The surface this binder covers on ribosomal protein L7AE from Bacillales has three parts: a helix lined with polar and charged side chains, the exposed edge of a beta strand, and a hydrophobic patch where the sheet meets the C-terminal helix. The binder is a nanobody of 115 residues.

The target sequence, which may be one domain of the protein, is: MDKVHQMLGMAMRAGKVVSGEEQVVSAIRSGAASLVFLSDDAASNARKKITDKCTHYRVPLVTVGSREALGRAIGKPERVTVAVTDPGFADAMRKWCE

The starting nanobody is: QVQLVESGGGLVQAGGSLRLSCAASGFTLKKAISYWYRQAPGKEREWVAAIFGSGSITEYADSVKGRFTISRDNAKNTVYLQMNSLKPEDTAVYYCYVTGFRVYWGQGTQVTVSA

Modelled complex:
């Protein structure tokens, strides 16, 4: 969990993160999302919507911690979902966190 | 080498039961999100059930609630779909889908429910 949050922070500072349901869905549809994160405490509506989009577009989806922890990782109060928009960061996360 | 292998499909009469299995090798299901999807001829693939995280969160499509149960056996690295009170409209190829840092689809297993 700490490695994931640290890597998200780096990706955010590099401008390679979008967050929030609408932006993440848009990134999934456009092919910009390389890896999507969803908080463990996401409400069922948000969980289903993000899951359906990730499955349809074959985008990897990882559940992690609380929305507070996910938000804090990228400098926000809380976030239910975050997308990494750079394949390089996504590959690095797979290597270090998987 | 990563594999997802579905089994347990077949022909069954309406009202009957089947238990589908999806065995994973090359990675552990314990930390992944596992789904069952199905696709009937001429239709789009649709979500059926999901099991998240430690296995405490399960979700179902409205059309199967109360009839289908998703479960996971971490020791056997296998996810299951218990299908009860089967109806002809449940006829489809059923697919195991697993996601995490990577995504995997199984090859599918045919379920045919006769009237």

Every structure here, like every gain, loss or tie, is a computed estimate and not a measurement. Residues are numbered sequentially along each chain, without an antibody scheme.

At the start, the nanobody's CDR3 loop runs along the strand edge and reaches the hydrophobic patch, while residues from CDR1, CDR2 and the framework face the polar helix. Each candidate is made from the best design so far, the incumbent, and compared with it. Changes carry forward only when a candidate becomes the incumbent.

The first candidate changes Tyr97 to Leu in CDR3, where the tyrosine rests against the target's Thr55. There is reason to expect that this makes binding much weaker. No reliable bound structure emerges, so the cause is uncertain, but a shorter, branched leucine may fail to cover the helix as the flat ring does.

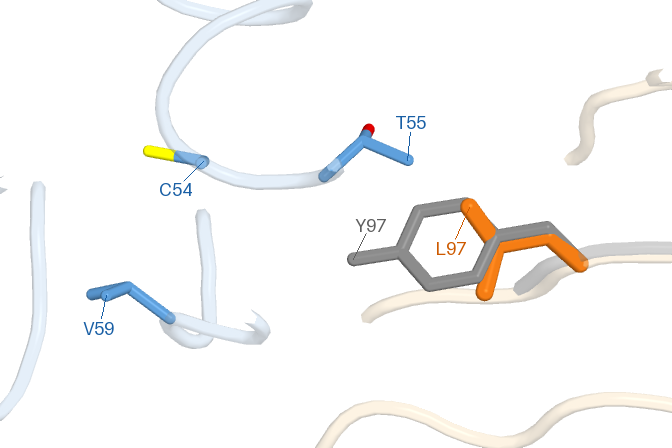
Tyr97 to Leu is laid onto the incumbent's pose, with the old side chain in gray, the new one in orange, and target Cys54, Thr55 and Val59 in blue. Only one of the repeated predictions is pictured each time, with dashes for its possible hydrogen bonds; some don't hold up in repeat predictions, and the text doesn't count them.

The next candidate changes Phe52 to Asp and Arg102 to Lys. Phe52, in CDR2, lies against target Arg47, while Arg102, in CDR3, touches target Arg94 and forms a salt bridge with Glu98. The predicted outcome is a large loss of affinity. The nanobody cannot be placed with confidence, and the damage could come from losing the ring, disturbing the salt bridge, or both.

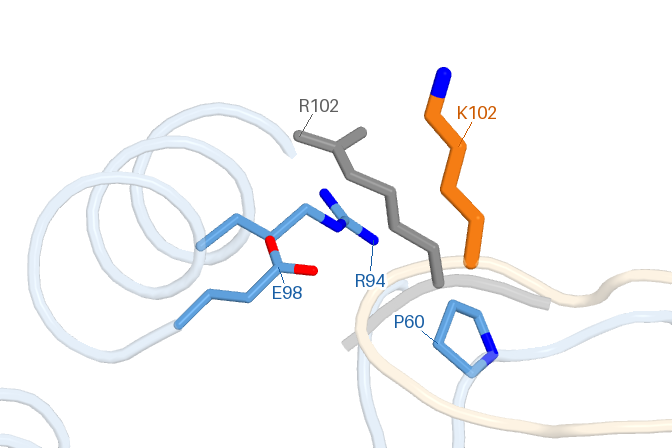
Arg102 to Lys is overlaid on the incumbent's pose beside target Pro60, Arg94 and Glu98.

Another pairs Phe52 to Gln with Gly100 to Met. The phenylalanine meets target Arg47, and the CDR3 glycine makes a backbone-to-backbone hydrogen bond with Leu61 on the target's strand edge. By prediction, the pair is likely a major setback. There are no dependable contacts to inspect, though close backbone pairing may leave little room for a methionine side chain.

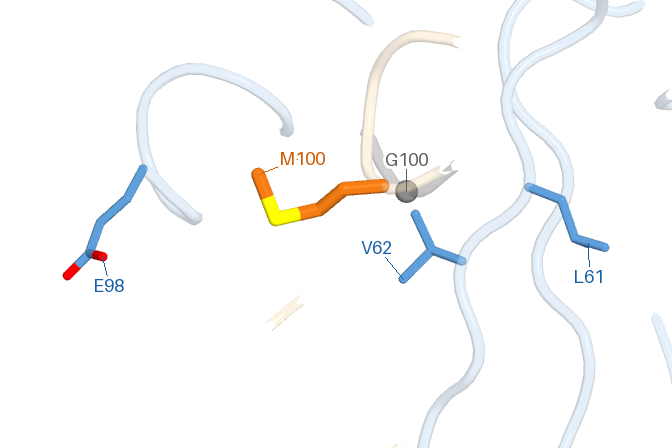
Gly100 to Met appears with target Leu61, Val62 and Glu98.

Tyr35 to Lys, Glu59 to His and Phe101 to Glu come together. Tyr35, in CDR1, hydrogen-bonds to target Thr51, and Glu59, in CDR2, forms a salt bridge with target Arg47. Phe101, in CDR3, nestles among the target's Leu35, Phe37, Val62, Met93, Arg94, Cys97 and Glu98. We have reason to expect much weaker binding. The bound arrangement is uncertain. Burying a carboxylate in a hydrophobic patch is usually costly, but any of these changes could contribute.

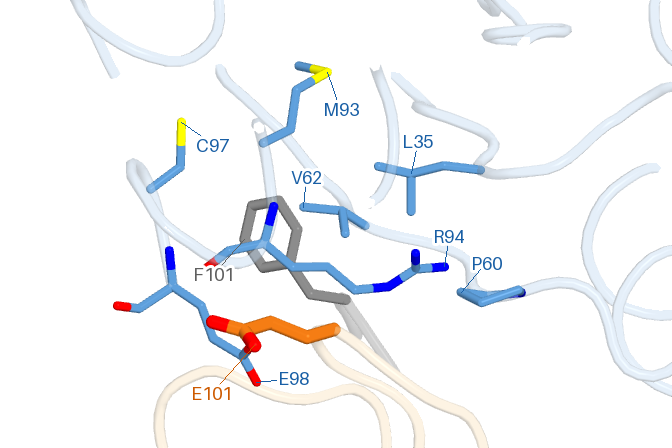
Phe101 to Glu is superimposed on the incumbent's pose among target residues including Leu35, Val62, Met93 and Cys97.

Arg102 to Lys now comes alone, replacing the arginine that pairs with target Glu98 and leans on Arg94. The prediction is a large drop in affinity. Lysine remains near the positive Arg94 but loses the salt bridge, and the backbone of binder Phe101 loses its hydrogen bond to Arg94. Arginine's longer reach and broad charged tip seem necessary here, so keeping the charge does not guarantee keeping the interaction.

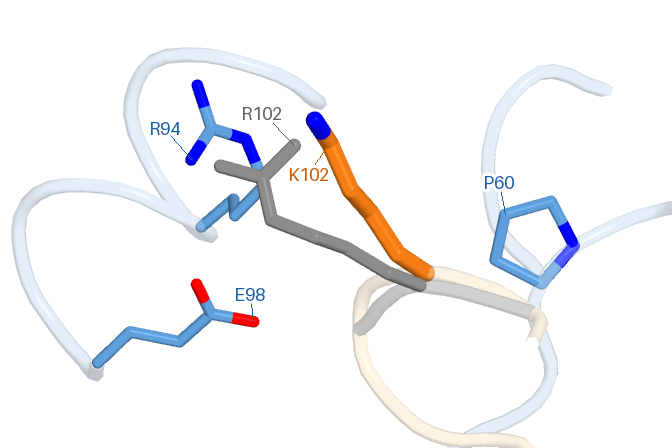
Arg102 to Lys is shown with target Pro60, Arg94 and Glu98.

The following candidate combines Ile57 to Val, Glu59 to His and Tyr97 to Arg. Ile57, in CDR2, only grazes target Asp40 and Arg47, Glu59 pairs with that arginine, and Tyr97 covers target Thr55. The combination is likely a severe setback for computed binding. No trustworthy complex results, but removing an acid and adding a base plausibly suits this helix poorly, since it already carries Arg47 and Lys48.

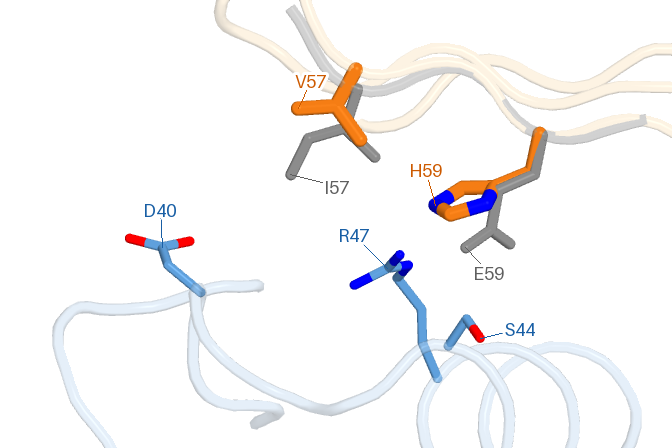
Glu59 to His and Ile57 to Val are laid onto the incumbent's pose near target Asp40, Ser44 and Arg47.

Ile57 to Phe enlarges the side chain that brushes target Asp40 and Arg47. There are grounds to expect weaker binding. The ring does settle against Arg47, so the contacts do not explain the loss. A fuller contact is not in itself evidence of a better design.

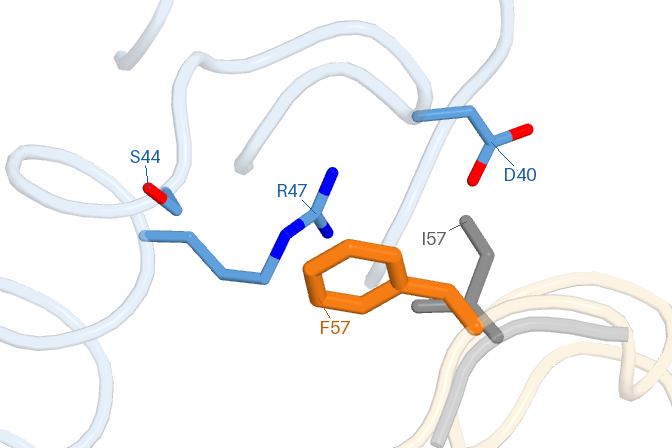
Ile57 to Phe appears beside target Asp40, Ser44 and Arg47.

Next come Phe52 to Tyr, Thr58 to Ile and Val103 to Ile. Phe52 lies against target Arg47, Thr58 in CDR2 has no lasting contact with the target, and Val103 in CDR3 touches target Pro60. The predicted outcome is a gain of affinity, and this candidate becomes the incumbent.

Tyr52 keeps the contact with Arg47, reaches target Thr63 and hydrogen-bonds to target Thr51. Ile103 spreads across the target loop of Arg58, Val59 and Pro60, while Ile58 still has no steady partner. The added hydroxyl and the larger hydrophobic side chain both plausibly extend existing contacts, though their contributions cannot be separated.

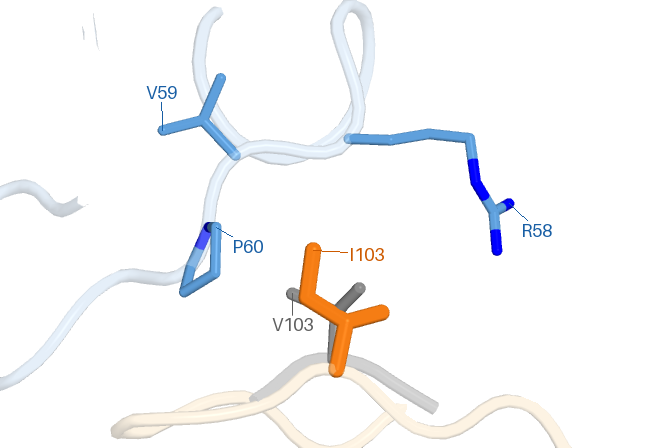
Val103 to Ile is shown against target Arg58, Val59 and Pro60.

On this background, a candidate changes Thr99 to Val and Phe101 to Tyr in CDR3. Thr99 hydrogen-bonds to the backbone of target Leu61, and Phe101 occupies the hydrophobic patch. The pair is predicted to be a large setback. With no convincing bound structure, we can only infer why: valine lacks the hydroxyl that suits the strand edge, and tyrosine brings one into largely nonpolar surroundings.

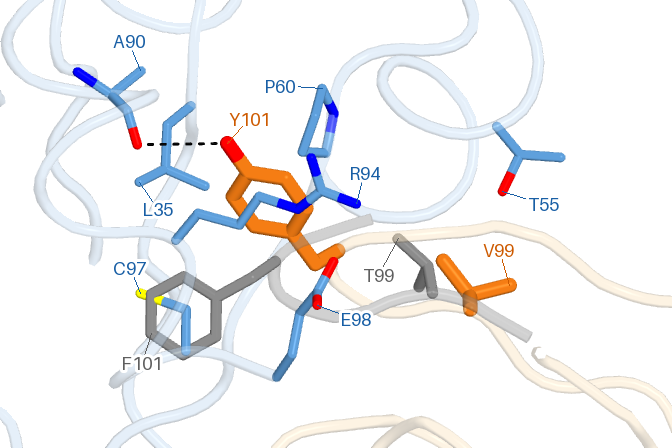
Phe101 to Tyr and Thr99 to Val appear with target residues including Leu35, Thr55, Pro60 and Arg94.

Another candidate changes Tyr52 to Phe, Phe101 to Lys and Ile103 to Val. On the target, Tyr52 meets Arg47, Thr51 and Thr63, Phe101 fills the hydrophobic patch, and Ile103 covers the loop around Pro60. There is reason to expect far weaker binding, and the nanobody's placement is unresolved. Positions 52 and 103 return to residues that the starting complex accommodates, which makes the charge at 101 the main suspect, although the reversions may also cost something.

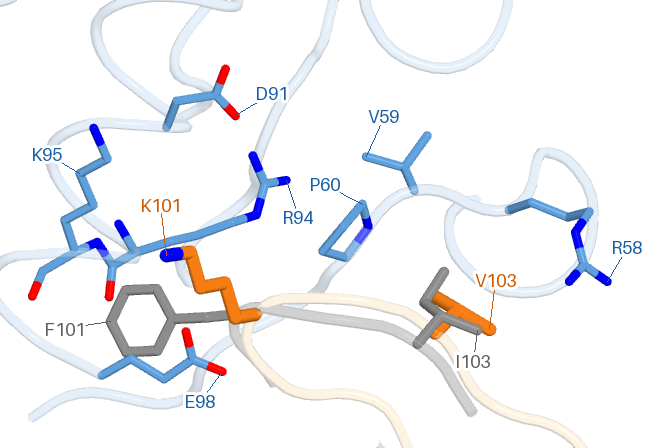
Phe101 to Lys and Ile103 to Val are overlaid on the incumbent's pose near target residues including Arg58, Pro60, Arg94 and Glu98.

Tyr35 to Ser shortens a CDR1 residue that, in the incumbent, touches target Thr51 but no longer hydrogen-bonds to it. The predicted result is higher affinity, and the change is carried forward. Serine makes no steady target contact, while binder Ile57 now rests against target Arg47. With Tyr52 also reaching Thr51, removing the ring at 35 may relieve crowding and let CDR2 settle.

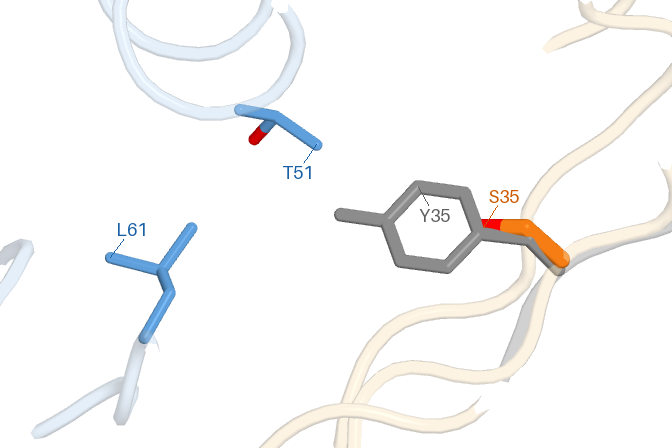
Tyr35 to Ser is shown with target Thr51 and Leu61.

Gly55 to Lys is then paired with Ile103 to Leu. The glycine, in CDR2, has no stable target contact, and the isoleucine lies over target Arg58, Val59 and Pro60. This is likely an improvement in modelled binding, and the candidate takes over as incumbent. Lys55 reaches target Asp40, while Leu103 covers the same loop as before. A positive side chain near an acid may help even though no salt bridge appears, or leucine may simply fit better.

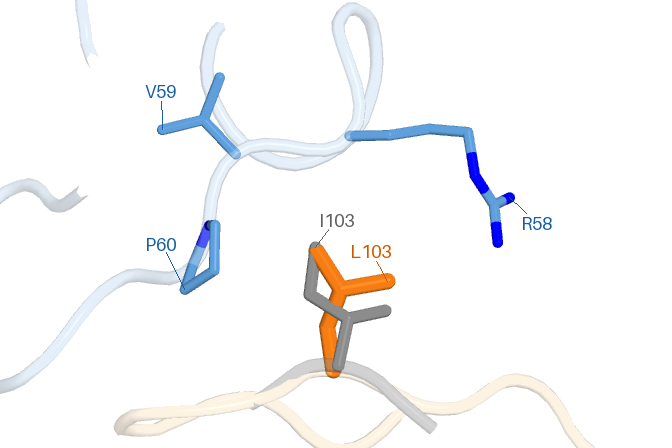
Ile103 to Leu appears against target Arg58, Val59 and Pro60.

The next set is Lys55 to Arg, Ile58 to Thr and Leu103 to Gln. Lys55 touches target Asp40, Ile58 has no regular partner, and Leu103 covers the target's Pro60 loop. We can expect binding to be much weaker.

Arg55 touches target Asp40 and Asp41. Gln103 hydrogen-bonds to the backbones of target Cys54 and Val59 and still meets Arg58, but leaves Pro60. Binder Lys31, Glu59 and Tyr97 gain contacts, yet Tyr37 lets go of target Thr55 and Tyr52 loses its bond to target Thr51. The new polar contacts may come at the price of shifting the interface out of a better fit.

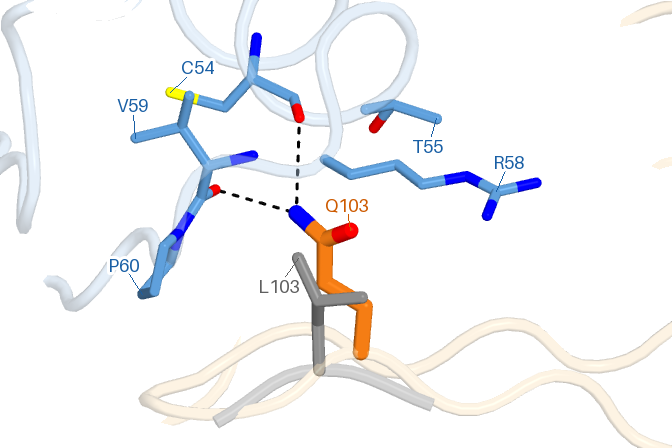
Leu103 to Gln is shown with target Cys54, Thr55, Arg58, Val59 and Pro60.

Tyr52 to Trp and Glu59 to Asn both alter CDR2. The tyrosine now lies against target Arg47 and Thr51, hydrogen-bonding to the latter, and the glutamate pairs with Arg47. The computed outcome is a steep loss of affinity. Tryptophan touches target Leu38, Arg47, Thr51 and Thr63 but makes no hydrogen bond, and asparagine only skims target Ser44 and Arg47. Binder Trp47 also parts from target Lys48. Extra bulk apparently cannot replace the lost hydrogen bond and salt bridge.

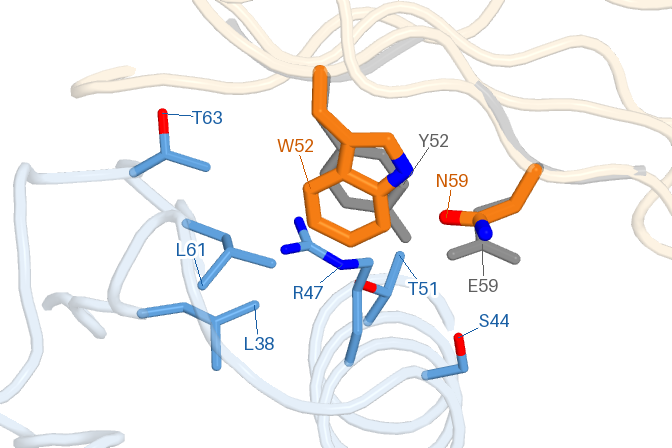
Tyr52 to Trp and Glu59 to Asn appear among target residues including Leu38, Ser44, Arg47 and Thr51.

Lys30 to Ser changes a CDR1 residue with no persistent target contact. For predicted affinity it is likely a wash, and the incumbent keeps its lysine. Serine finds no partner either, as fits a position outside the interface.

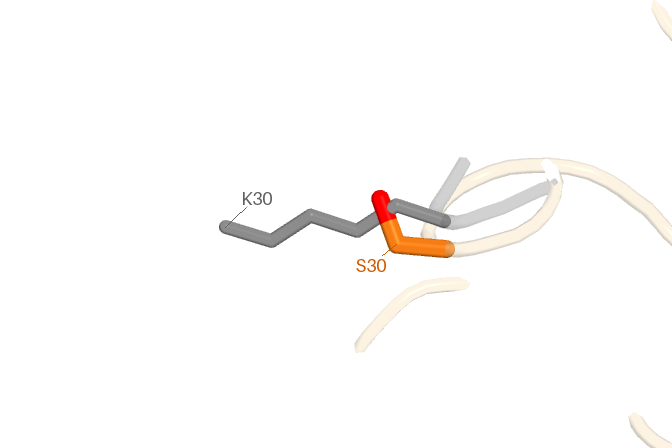
Lys30 to Ser is shown with no target residue near enough to draw.

A further candidate changes Tyr52 to Lys, Ile57 to Asn and Gly100 to Leu. Tyr52 engages target Arg47 and Thr51, Ile57 lightly brushes target Asp40 and Arg47, and Gly100 pairs with the backbone of target Leu61. There is reason to expect a sharp weakening of binding. The complex is too uncertain to read, but lysine could repel Arg47, and leucine could crowd the strand edge.

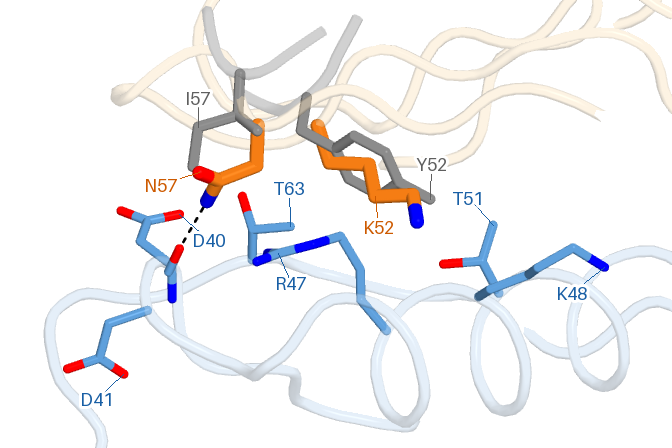
Tyr52 to Lys and Ile57 to Asn appear with target residues including Asp40, Arg47, Lys48 and Thr51.

Lys55 to Arg comes with Thr99 to Gln, replacing the residues that touch target Asp40 and bond to the backbone of target Leu61, respectively. The predicted outcome is a large fall in affinity. Arginine keeps the Asp40 contact, but glutamine bonds instead to target Thr55 and the backbone of Thr51. Binder Lys31 and Tyr97 gain hydrogen bonds, while Tyr37 and Tyr52 lose theirs and Trp105 leaves target Thr55. The longer glutamine may displace these aromatic residues, although Arg55 is never tested alone and may share the blame.

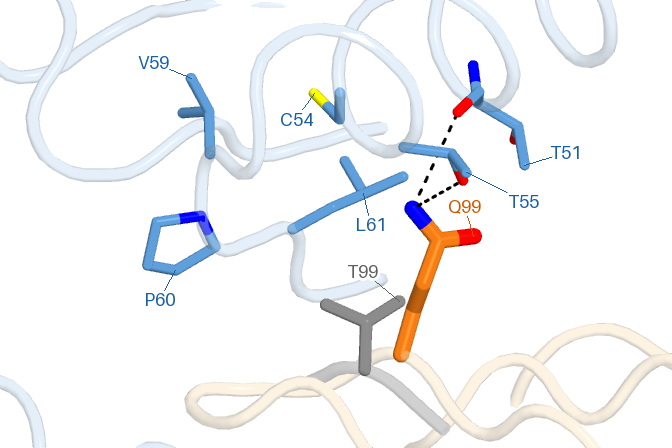
Thr99 to Gln is shown among target residues including Thr51, Thr55 and Leu61.

Ile33 to His replaces a CDR1 side chain that sits on the target's strand at Leu61 and Thr63. The change is likely a setback for predicted binding. Histidine leaves the strand for target Thr51, and binder Tyr52 loses its hydrogen bond to that threonine. The polar ring seems both to give up hydrophobic packing and to intrude on a neighbor.

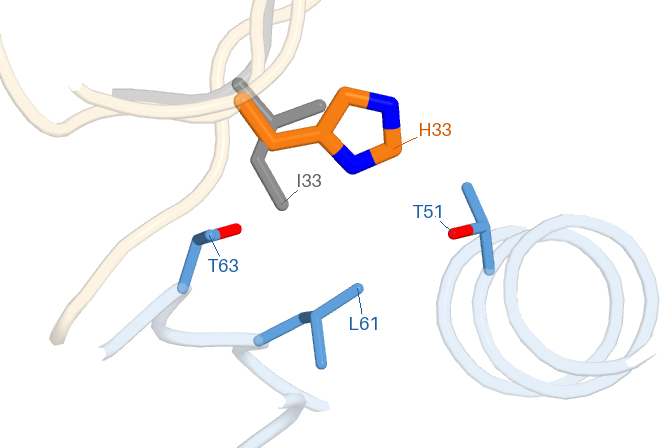
Ile33 to His appears with target Thr51, Leu61 and Thr63.

The best design overall carries Tyr35 to Ser, Phe52 to Tyr, Gly55 to Lys, Thr58 to Ile and Val103 to Leu. It is predicted to bind far better than the starting nanobody, and its interface is modelled with confidence.

Its sequence is: QVQLVESGGGLVQAGGSLRLSCAASGFTLKKAISSWYRQAPGKEREWVAAIYGSKSIIEYADSVKGRFTISRDNAKNTVYLQMNSLKPEDTAVYYCYVTGFRLYWGQGTQVTVSA

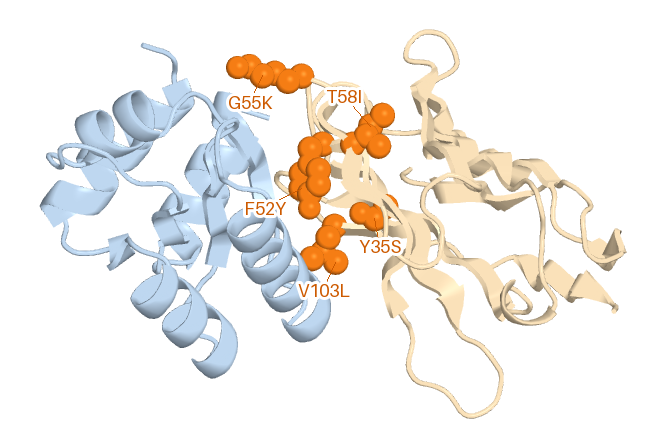
The whole final complex shows the target in pale blue and the binder in pale orange, with side chains that differ from the start as orange spheres.

Against this target, the predictions favor a CDR3 that follows the strand edge closely, with threonine at 99 and glycine at 100 bonding to the backbone of target Leu61. They favor phenylalanine at 101 for the hydrophobic patch, arginine at 102 to reach target Glu98, and an aliphatic side chain such as leucine at 103 over the Pro60 loop. From CDR1, isoleucine at 33 adds nonpolar cover on the strand.

Along the polar helix, they favor binder Tyr37, Tyr97 and Trp105 around target Thr55, a tyrosine at 52 that both lies on target Arg47 and bonds to Thr51, and a glutamate at 59 to pair with that arginine. With Tyr52 present, a small serine is preferred to tyrosine at 35, and lysine at 55 is compatible with target Asp40.

The predictions argue against charged or hydroxyl-bearing replacements at binder position 101, bulk at 100, glutamine at 99 or 103, and loss of the ring at 52, though all of these are seen only in combinations. Single changes speak more directly against leucine at 97, lysine at 102, phenylalanine at 57 and histidine at 33. New contacts are consistently disfavored when they come at the expense of the tyrosine hydrogen bonds to target Thr51 and Thr55.